# Mutating a minibinder against a glyoxalase family protein

The target is a glyoxalase family protein from Actinomycetes.

Target sequence: MSVTPIPEGYTSLTPFICVDGAAKAITFYQNVFGAEVIERMDGPDGTVAHAELDFGTGRLQLGDPQEAYQIAAPEPGAAATHSIGLYCPDVDDVVARAEKAGATIREPAQTFVTGDRFASILDPFGQRWTVMTRVEDLTPAERERRVAEWAASAGG

Starting binder sequence: MRRLRVRLFLLLEDGSAVSIERIEDIDDDDDELRRAIALIPYVAQKLLAYIEANPELKVRSMYAVVEVYDRR

Predicted starting complex, target first:
Amino acid sequence: MSVTPIPEGYTSLTPFICVDGAAKAITFYQNVFGAEVIERMDGPDGTVAHAELDFGTGRLQLGDPQEAYQIAAPEPGAAATHSIGLYCPDVDDVVARAEKAGATIREPAQTFVTGDRFASILDPFGQRWTVMTRVEDLTPAERERRVAEWAASAGG
Amino acid sequence: MRRLRVRLFLLLEDGSAVSIERIEDIDDDDDELRRAIALIPYVAQKLLAYIEANPELKVRSMYAVVEVYDRR
């Protein structure tokens, strides 16, 4: 008998985030990111004790605040302490859906010389995201060359 | 691809509910009944842990729903 230490469908990292209003956050992540619920535990008042979402090549866990867990939802208006990076097939589509669903677009989608197109958003629950689409595969050498050329033109 | 969903519910005396759901993909060569039977104890253990952590719950009834469906 053998054990697969990192189960299929997971990576070495699976973030858990605490959000106030996790049931609504799950709906937001389903509609905006295309996430799918794998597991969800609801308490009697409609709060979510724990949920796990599948993003296709990674998993996210979340829940409403629980005092015994010593983890808090983001304070409204406070500076973020972290951001989650999400690679997706079409960052422009995600940003449009996020804005329609009430997210703040912190940095609109733009393409960088390194071959990534990315945006930064703050979702309605205070969670910060960097949404990215790799639009061009570059070798490390090509990337370095492009960064050097960009830096030279910006300096000139 | 087909999916198996198992949901367990605790109906409380005040009319509210605690619930858990688990969803897993199943392959074409999977035995659906065997997979469903194997998943129920896993989901039940999670619900039991919740009950033990919340001893104030006043449970009236419990029920389960098991579904197999195609992923869109």
């Amino acid at each position: 008998m053998s054990v697969t230490p990192i189960p299929e469908g997971y990576t070495s990292l699976t973030p858990f985030i605490c959000v106030d209003g996790a049931a609504k956050a799950i709906t937001f992540y389903q509609n905006v990111f295309g996430a799918e619920v794998i597991e969800r535990m609801d308490g009697p008042d409609g709060t979510v004790a724990h949920a796990e979402l599948d993003f296709g090549t990674g998993r996210l866990q979340l829940g409403d605040p629980q005092e015994a867990y010593q983890i808090a939802a983001p304070e409204p208006g406070a500076a973020a302490t972290h951001s989650i990076g999400l690679y997706c097939p079409d960052v422009d589509d995600v940003v449009a859906r996020a804005e329609k669903a009430g997210a703040t677009i912190r940095e609109p989608a733009q393409t960088f010389v390194t071959g990534d197109r990315f945006a930064s958003i703050l979702d309605p629950f205070g969670q910060r995201w960097t949404v990215m689409t790799r639009v061009e595969d570059l070798t490390p050498a090509e990337r370095e060359r492009r960064v050097a050329e960009w830096a030279a033109s910006a300096g000139g | 691809m087909r999916r198996l969903r198992v949901r367990l519910f605790l109906l409380l005396e005040d009319g509210s509910a605690v619930s858990i759901e688990r969803i897993e993909d199943i392959d074409d060569d999977d035995d659906e009944l065997r997979r469903a039977i194997a998943l129920i104890p896993y989901v039940a253990q999670k619900l039991l842990a919740y009950i033990e952590a919340n001893p104030e719950l006043k449970v009236r009834s419990m029920y389960a729903v098991v579904e197999v469906y195609d992923r869109r």

All structures and outcomes here are computed predictions, and none has been checked by experiment.

## E21N and Y50F

The binder's E21, on strand 2, forms a backbone hydrogen bond with target R40, while Y50, on helix 1, rests against target M41 and A49. Do E21N and Y50F make a better binder?

No, it is predicted to be about the same. N21 keeps the backbone bond, and F50 keeps both partners while also reaching target P44, so the tyrosine hydroxyl may be dispensable. The starting design remains the incumbent, meaning the best so far.

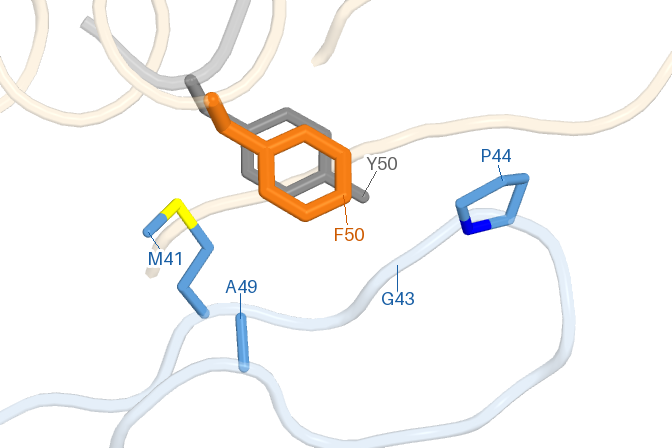
Y50F is shown near target M41, G43, P44 and A49, with the old side chain gray, the new one orange and target residues blue. Throughout, dashed lines are the polar contacts of just the one model drawn; the discussion ignores those that don't recur across predictions.

## E21Y

Imagine changing only the binder's E21, with its backbone bond to target R40. How would affinity compare with E21Y?

Predicted affinity is higher, and this design becomes the incumbent. Y21 keeps the bond and lies against target V37 and R40, probably because a broad ring can cover valine and arginine's hydrocarbon stem. Next door, binder R22 gains a hydrogen bond to target Y10 and a salt bridge to target E52.

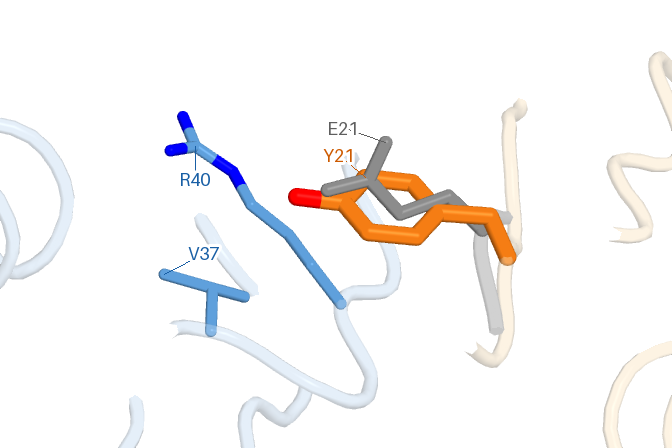
E21Y is shown with target V37 and R40.

## A17E

On strand 2, the binder's A17 only grazes target D42, G43 and P44. With A17E, would the binder hold on more firmly?

No, about as firmly as before, by prediction. E17 is just as peripheral, which may be why it matters little. The mutation is not kept.

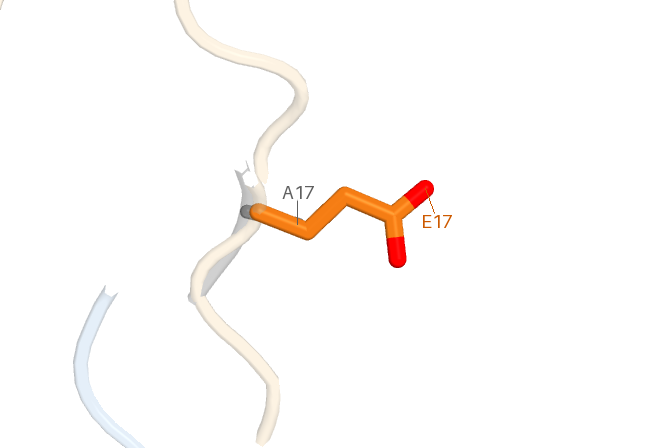
A17E is shown, with no target residue close enough to draw.

## I20S and K46N

The binder's I20, on strand 2, touches target M41, and K46, on helix 1, forms a salt bridge with target E39. Weaker or stronger: the binder with I20S and K46N?

Weaker, in the model. Both new residues touch M41, but N46 offers E39 only a hydrogen bond, and binder R22 loses its bond to target Y10. Losing either the charge pair or the hydrophobic bulk could be responsible.

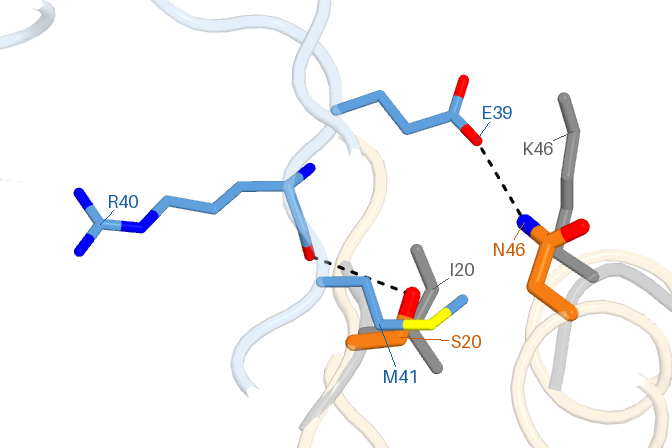
K46N and I20S are shown with target E39, R40 and M41.

## I20K and Y21E

Binder I20 meets target M41, and binder Y21 covers target V37 and R40. At a best estimate, do I20K and Y21E strengthen, weaken or preserve binding?

They weaken it, by this prediction. New salt bridges join binder K20 to target E39 and binder R7 to target D42. However, E21 no longer reaches V37, binder L12 leaves target P44, and binder R22 loses target Y10 and E52. The added charge pairs apparently cannot repay those losses.

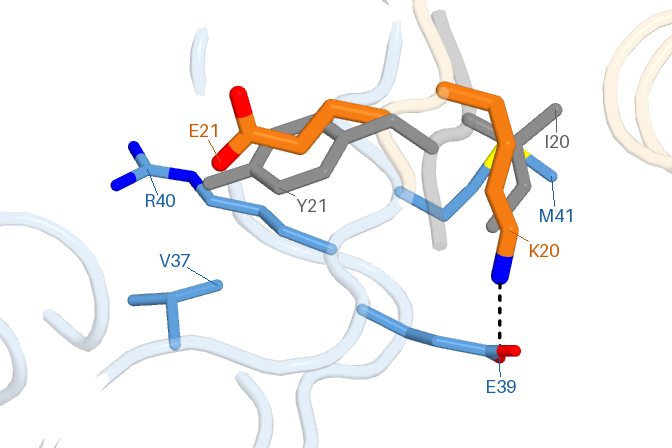
Y21E and I20K are shown with target V37, E39, R40 and M41.

## A17R

The binder's A17 sits at the fringe of target D42, G43 and P44. Does A17R make a better binder?

No, predicted binding is essentially unchanged. Arginine, like glutamate, hardly engages these residues, suggesting that neither charge finds a partner here.

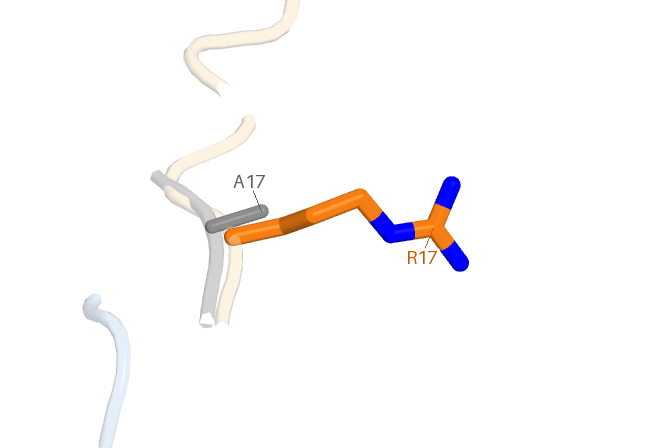
A17R is shown, with no target residue near enough to appear.

## Y21S

Suppose Y21S alone removes the binder ring that lies on target V37 and R40. How would affinity compare with the incumbent's?

It is predicted to be lower. S21 retains the backbone bond to R40 but loses the packing, and binder R22 loses its bond to target Y10. This supports a role for the ring beyond backbone pairing.

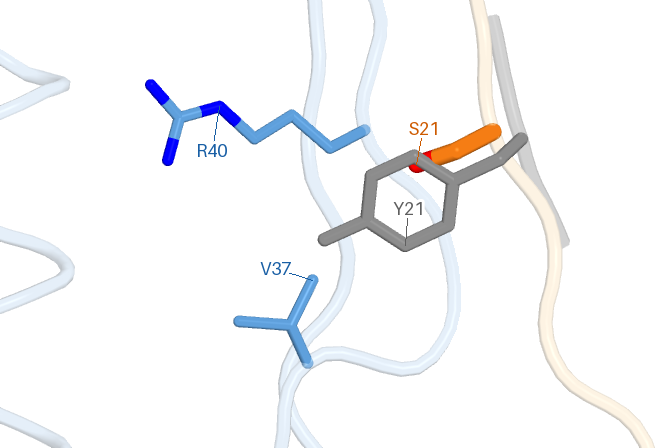
Y21S is shown with target V37 and R40.

## S19I

The binder's S19, on strand 2, shares a backbone hydrogen bond with target D42. Would S19I give a firmer hold?

No, the modelled hold is about as firm, and the incumbent stays. I19 makes the same bond, which presumably depends little on the side chain.

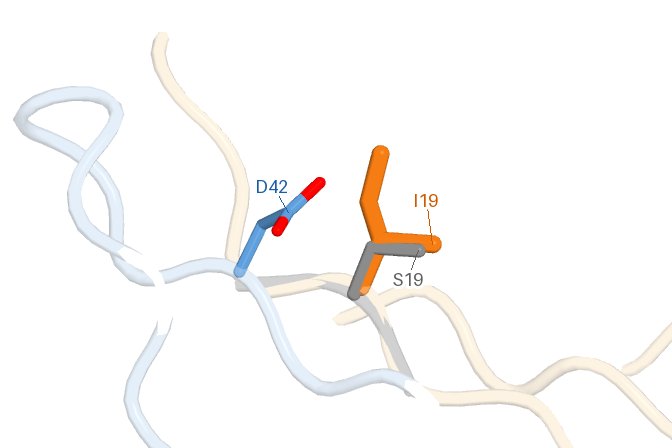
S19I is shown with target D42.

## L12Q and Y21W

Binder L12, on strand 1, leans on target P44, while binder Y21 contacts target V37 and R40. Weaker or stronger with L12Q and Y21W?

Far weaker, by prediction, with no reliable bound arrangement from which to read contacts. Glutamine may suit the proline poorly, or tryptophan may be too bulky, but this trial cannot separate the two.

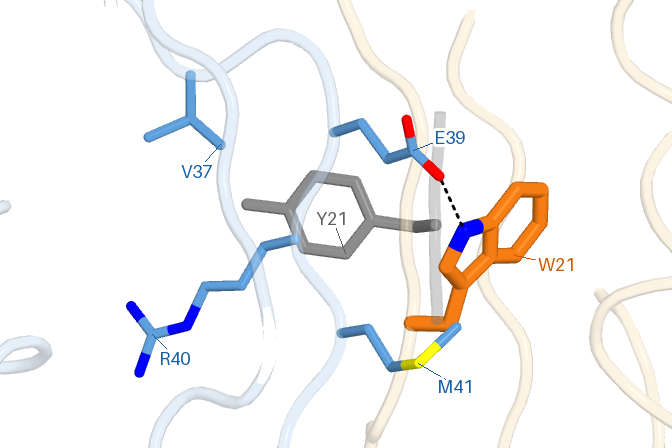
Y21W is shown with target V37, E39, R40 and M41.

## Y21F and R22V

Binder Y21 covers target V37 and R40. Its strand neighbor R22 touches target I38 and E39, hydrogen-bonds to Y10 and forms salt bridges with E39 and E52, close to the target's positive R59. Would Y21F and R22V strengthen, weaken or preserve binding?

They are predicted to weaken it greatly, and the binder cannot be placed with confidence. Valine's inability to replace arginine's polar contacts is a plausible cause, though the missing tyrosine hydroxyl could contribute.

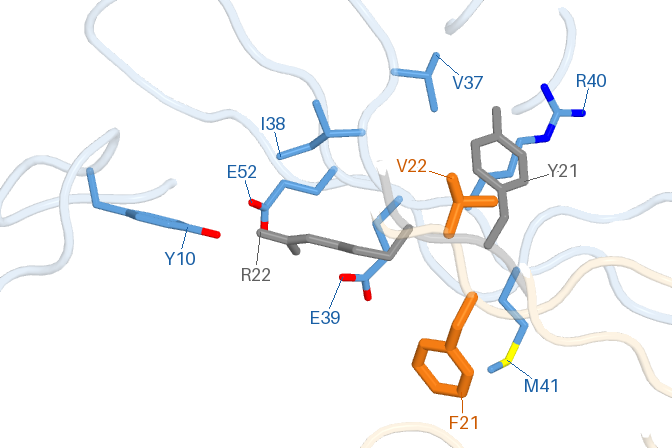
R22V and Y21F are laid onto the earlier design's pose, with target Y10, V37, I38, E39, R40, M41 and E52.

## R22H

The binder's R22 connects target Y10, I38, E39 and E52. Does R22H make a better binder?

No, a worse one, the model predicts. H22 makes only a hydrogen bond to E39, although binder V18 gains contact with target G43. Shorter and mostly neutral, histidine seems unable to span both glutamates.

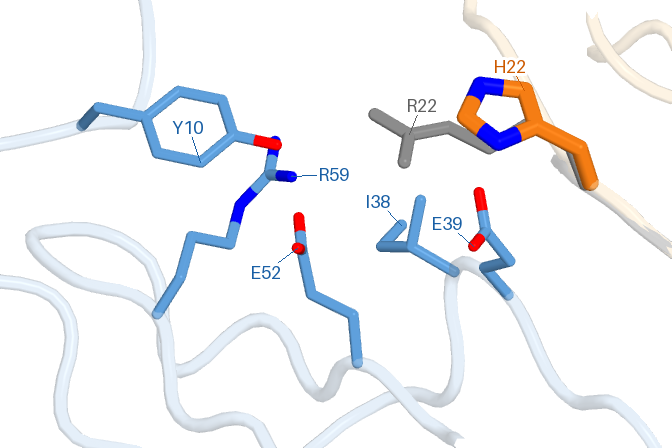
R22H is shown with target Y10, I38, E39, E52 and R59.

## V18F and R22K

On binder strand 2, V18 touches target P44 and R22 bridges target E39 and E52. Imagine the incumbent with V18F and R22K: how would affinity compare?

Computed affinity is much lower. F18 spreads over target D42, G43 and P44, while K22 keeps E39 but loses target Y10, I38 and E52. Positive charge alone may not replace arginine's branched hydrogen-bonding tip, though the bulkier F18 could share the blame.

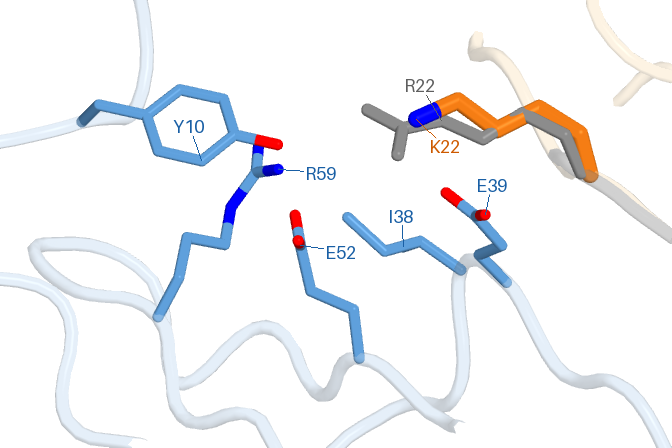
R22K is shown with target Y10, I38, E39, E52 and R59.

## R22E

The binder's R22 pairs with target E39 and E52. With R22E, would the binder grip more firmly?

No, far less firmly, according to the prediction. No trustworthy pose emerges, but placing a negative charge beside two glutamates probably turns attraction into repulsion.

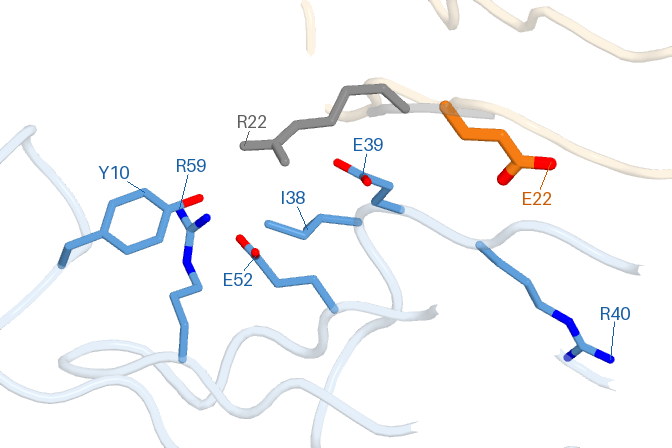
R22E is laid onto the earlier design's pose, with target Y10, I38, E39, R40, E52 and R59.

## L47A and Y50R

On binder helix 1, L47 brushes target M41, and Y50 sits against target M41 and A49. Weaker or stronger with L47A and Y50R?

Weaker, as modelled. A47 makes no lasting contact, and R50 keeps M41 but loses A49. This nonpolar patch may prefer a ring to a charge, or trimming the leucine may loosen the binder's own packing.

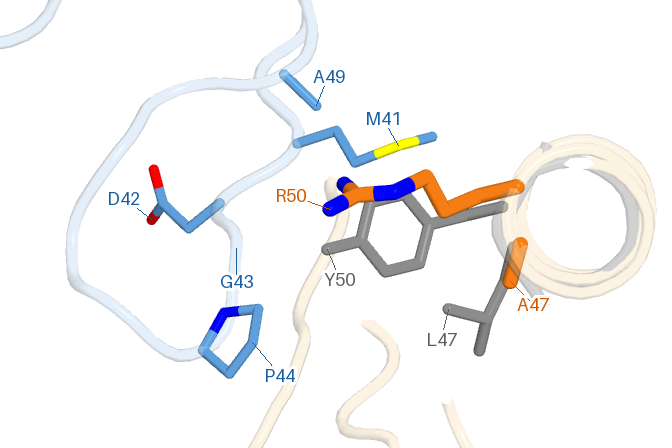
Y50R and L47A are shown with target M41, D42, G43, P44 and A49.

## K46H

The binder's K46 forms a salt bridge with target E39. Is K46H likely to strengthen, weaken or preserve binding?

It weakens binding, by this computed estimate. H46 scarcely reaches target E39 and M41, suggesting that lysine's length and charge matter here.

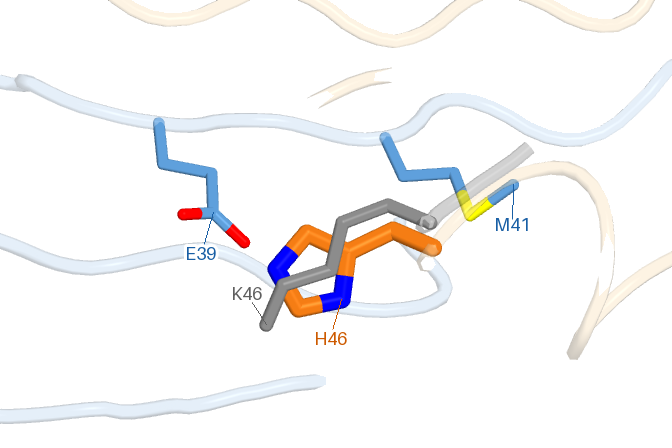
K46H is shown with target E39 and M41.

## A17E and P41D

Binder A17 skims target D42, G43 and P44, while binder P41, in helix 1, has no consistent target contact. Do A17E and P41D make a better binder?

Yes, they are predicted to, and both join Y21 in the new incumbent. The contacts do not explain it: neither position gains any, and binder I23 loses its packing against target I38. Since A17E alone changes little, P41D seems to matter, by itself or together with E17, perhaps through an effect on the helix.

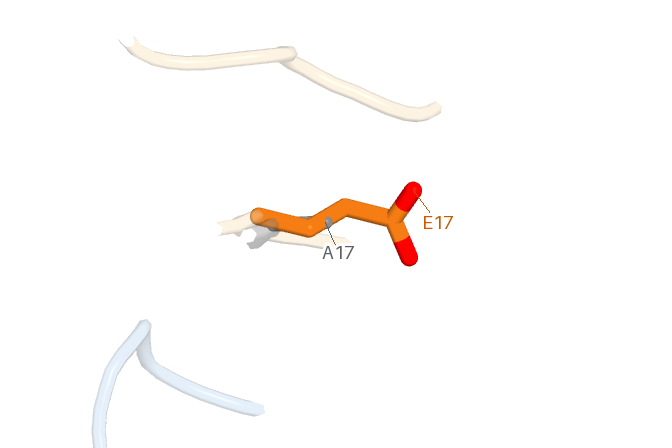
A17E is shown, with no target residue within drawing range.

## R22Y and L57K

Binder R22 engages target Y10, I38, E39 and E52, and L57, in a binder loop, touches target P44. How would a version with R22Y and L57K compare in affinity?

Its predicted affinity is far lower. Y22 lies against I38 and E39 without arginine's polar bonds, and K57 hardly meets P44. Binder Y42 also loses its hydrogen bond to E39, and binder Y50 leaves target A49. The lost salt bridges probably matter, although neither mutation is tested alone.

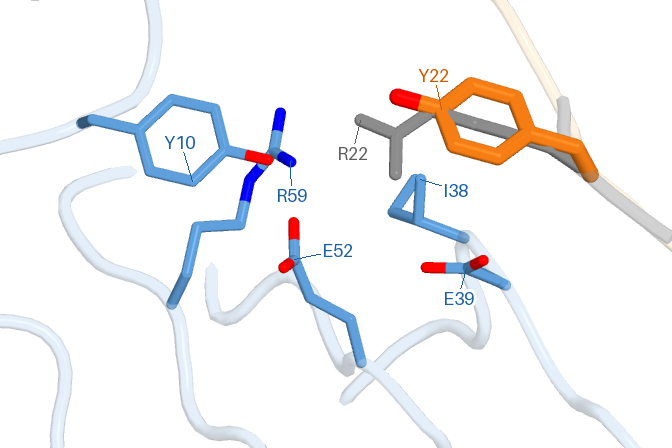
R22Y is shown with target Y10, I38, E39, E52 and R59.

## R22S

The binder's R22 reaches across target I38 and E39 to Y10 and E52. Would the binder hold more firmly with R22S?

No, less firmly, in the prediction. S22 touches and hydrogen-bonds to E39 alone, and binder I23 regains its packing on I38. Serine presumably lacks the reach and charge to serve the whole site.

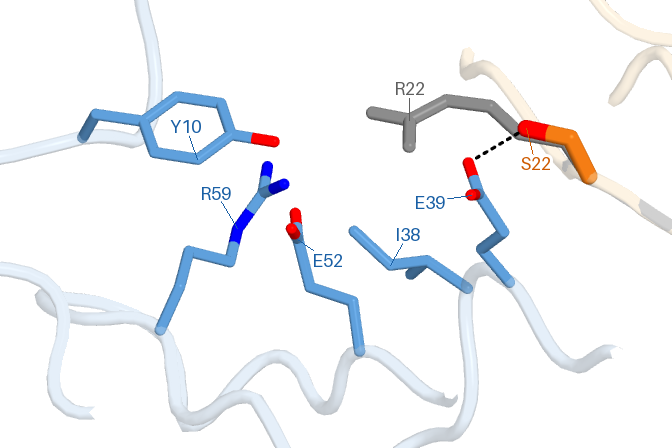
R22S is shown with target Y10, I38, E39, E52 and R59.

## What does this target want from a binder?

The best design carries A17E, E21Y and P41D. It is predicted to bind far better than the start, with a confidently modelled interface.

Final binder sequence: MRRLRVRLFLLLEDGSEVSIYRIEDIDDDDDELRRAIALIDYVAQKLLAYIEANPELKVRSMYAVVEVYDRR

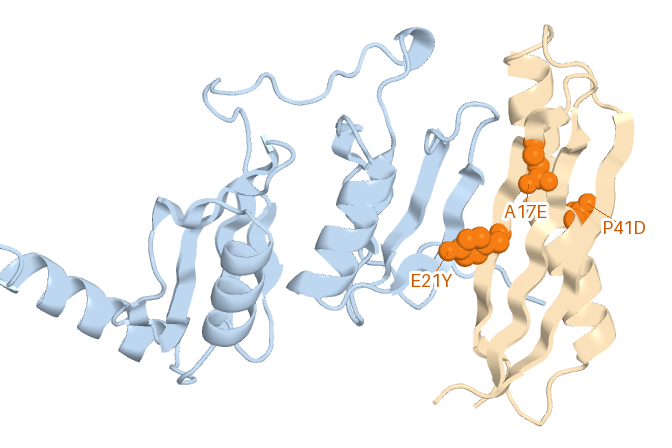
The final complex shows the target in pale blue and the binder in pale orange, with the side chains changed by A17E, E21Y and P41D as orange spheres.

The predictions favor a binder strand whose positions 19, 21 and 23 pair through the backbone with target D42, R40 and I38. On that strand, they favor tyrosine at 21, covering target V37 and R40, and arginine at 22, linking target Y10, E39 and E52. From the binder's helix, lysine at 46 adds a salt bridge to E39, supported by a hydrogen bond from Y42. Binder R3 and R71 pair with target E36, though neither is varied.

Nonpolar contacts complete the modelled interface: binder I20 and an aromatic residue at 50 meet target M41, while binder L12, V18 and L57 surround target P44. Their individual importance is less certain, because they change only in paired mutations. Binder positions 17 and 19 tolerate the substitutions tried, and D41 is favored alongside E17 without steadily touching the target.

The predictions argue against removing the binder's ring at 21, giving up its lysine at 46, or replacing its arginine at 22, especially with a negative charge.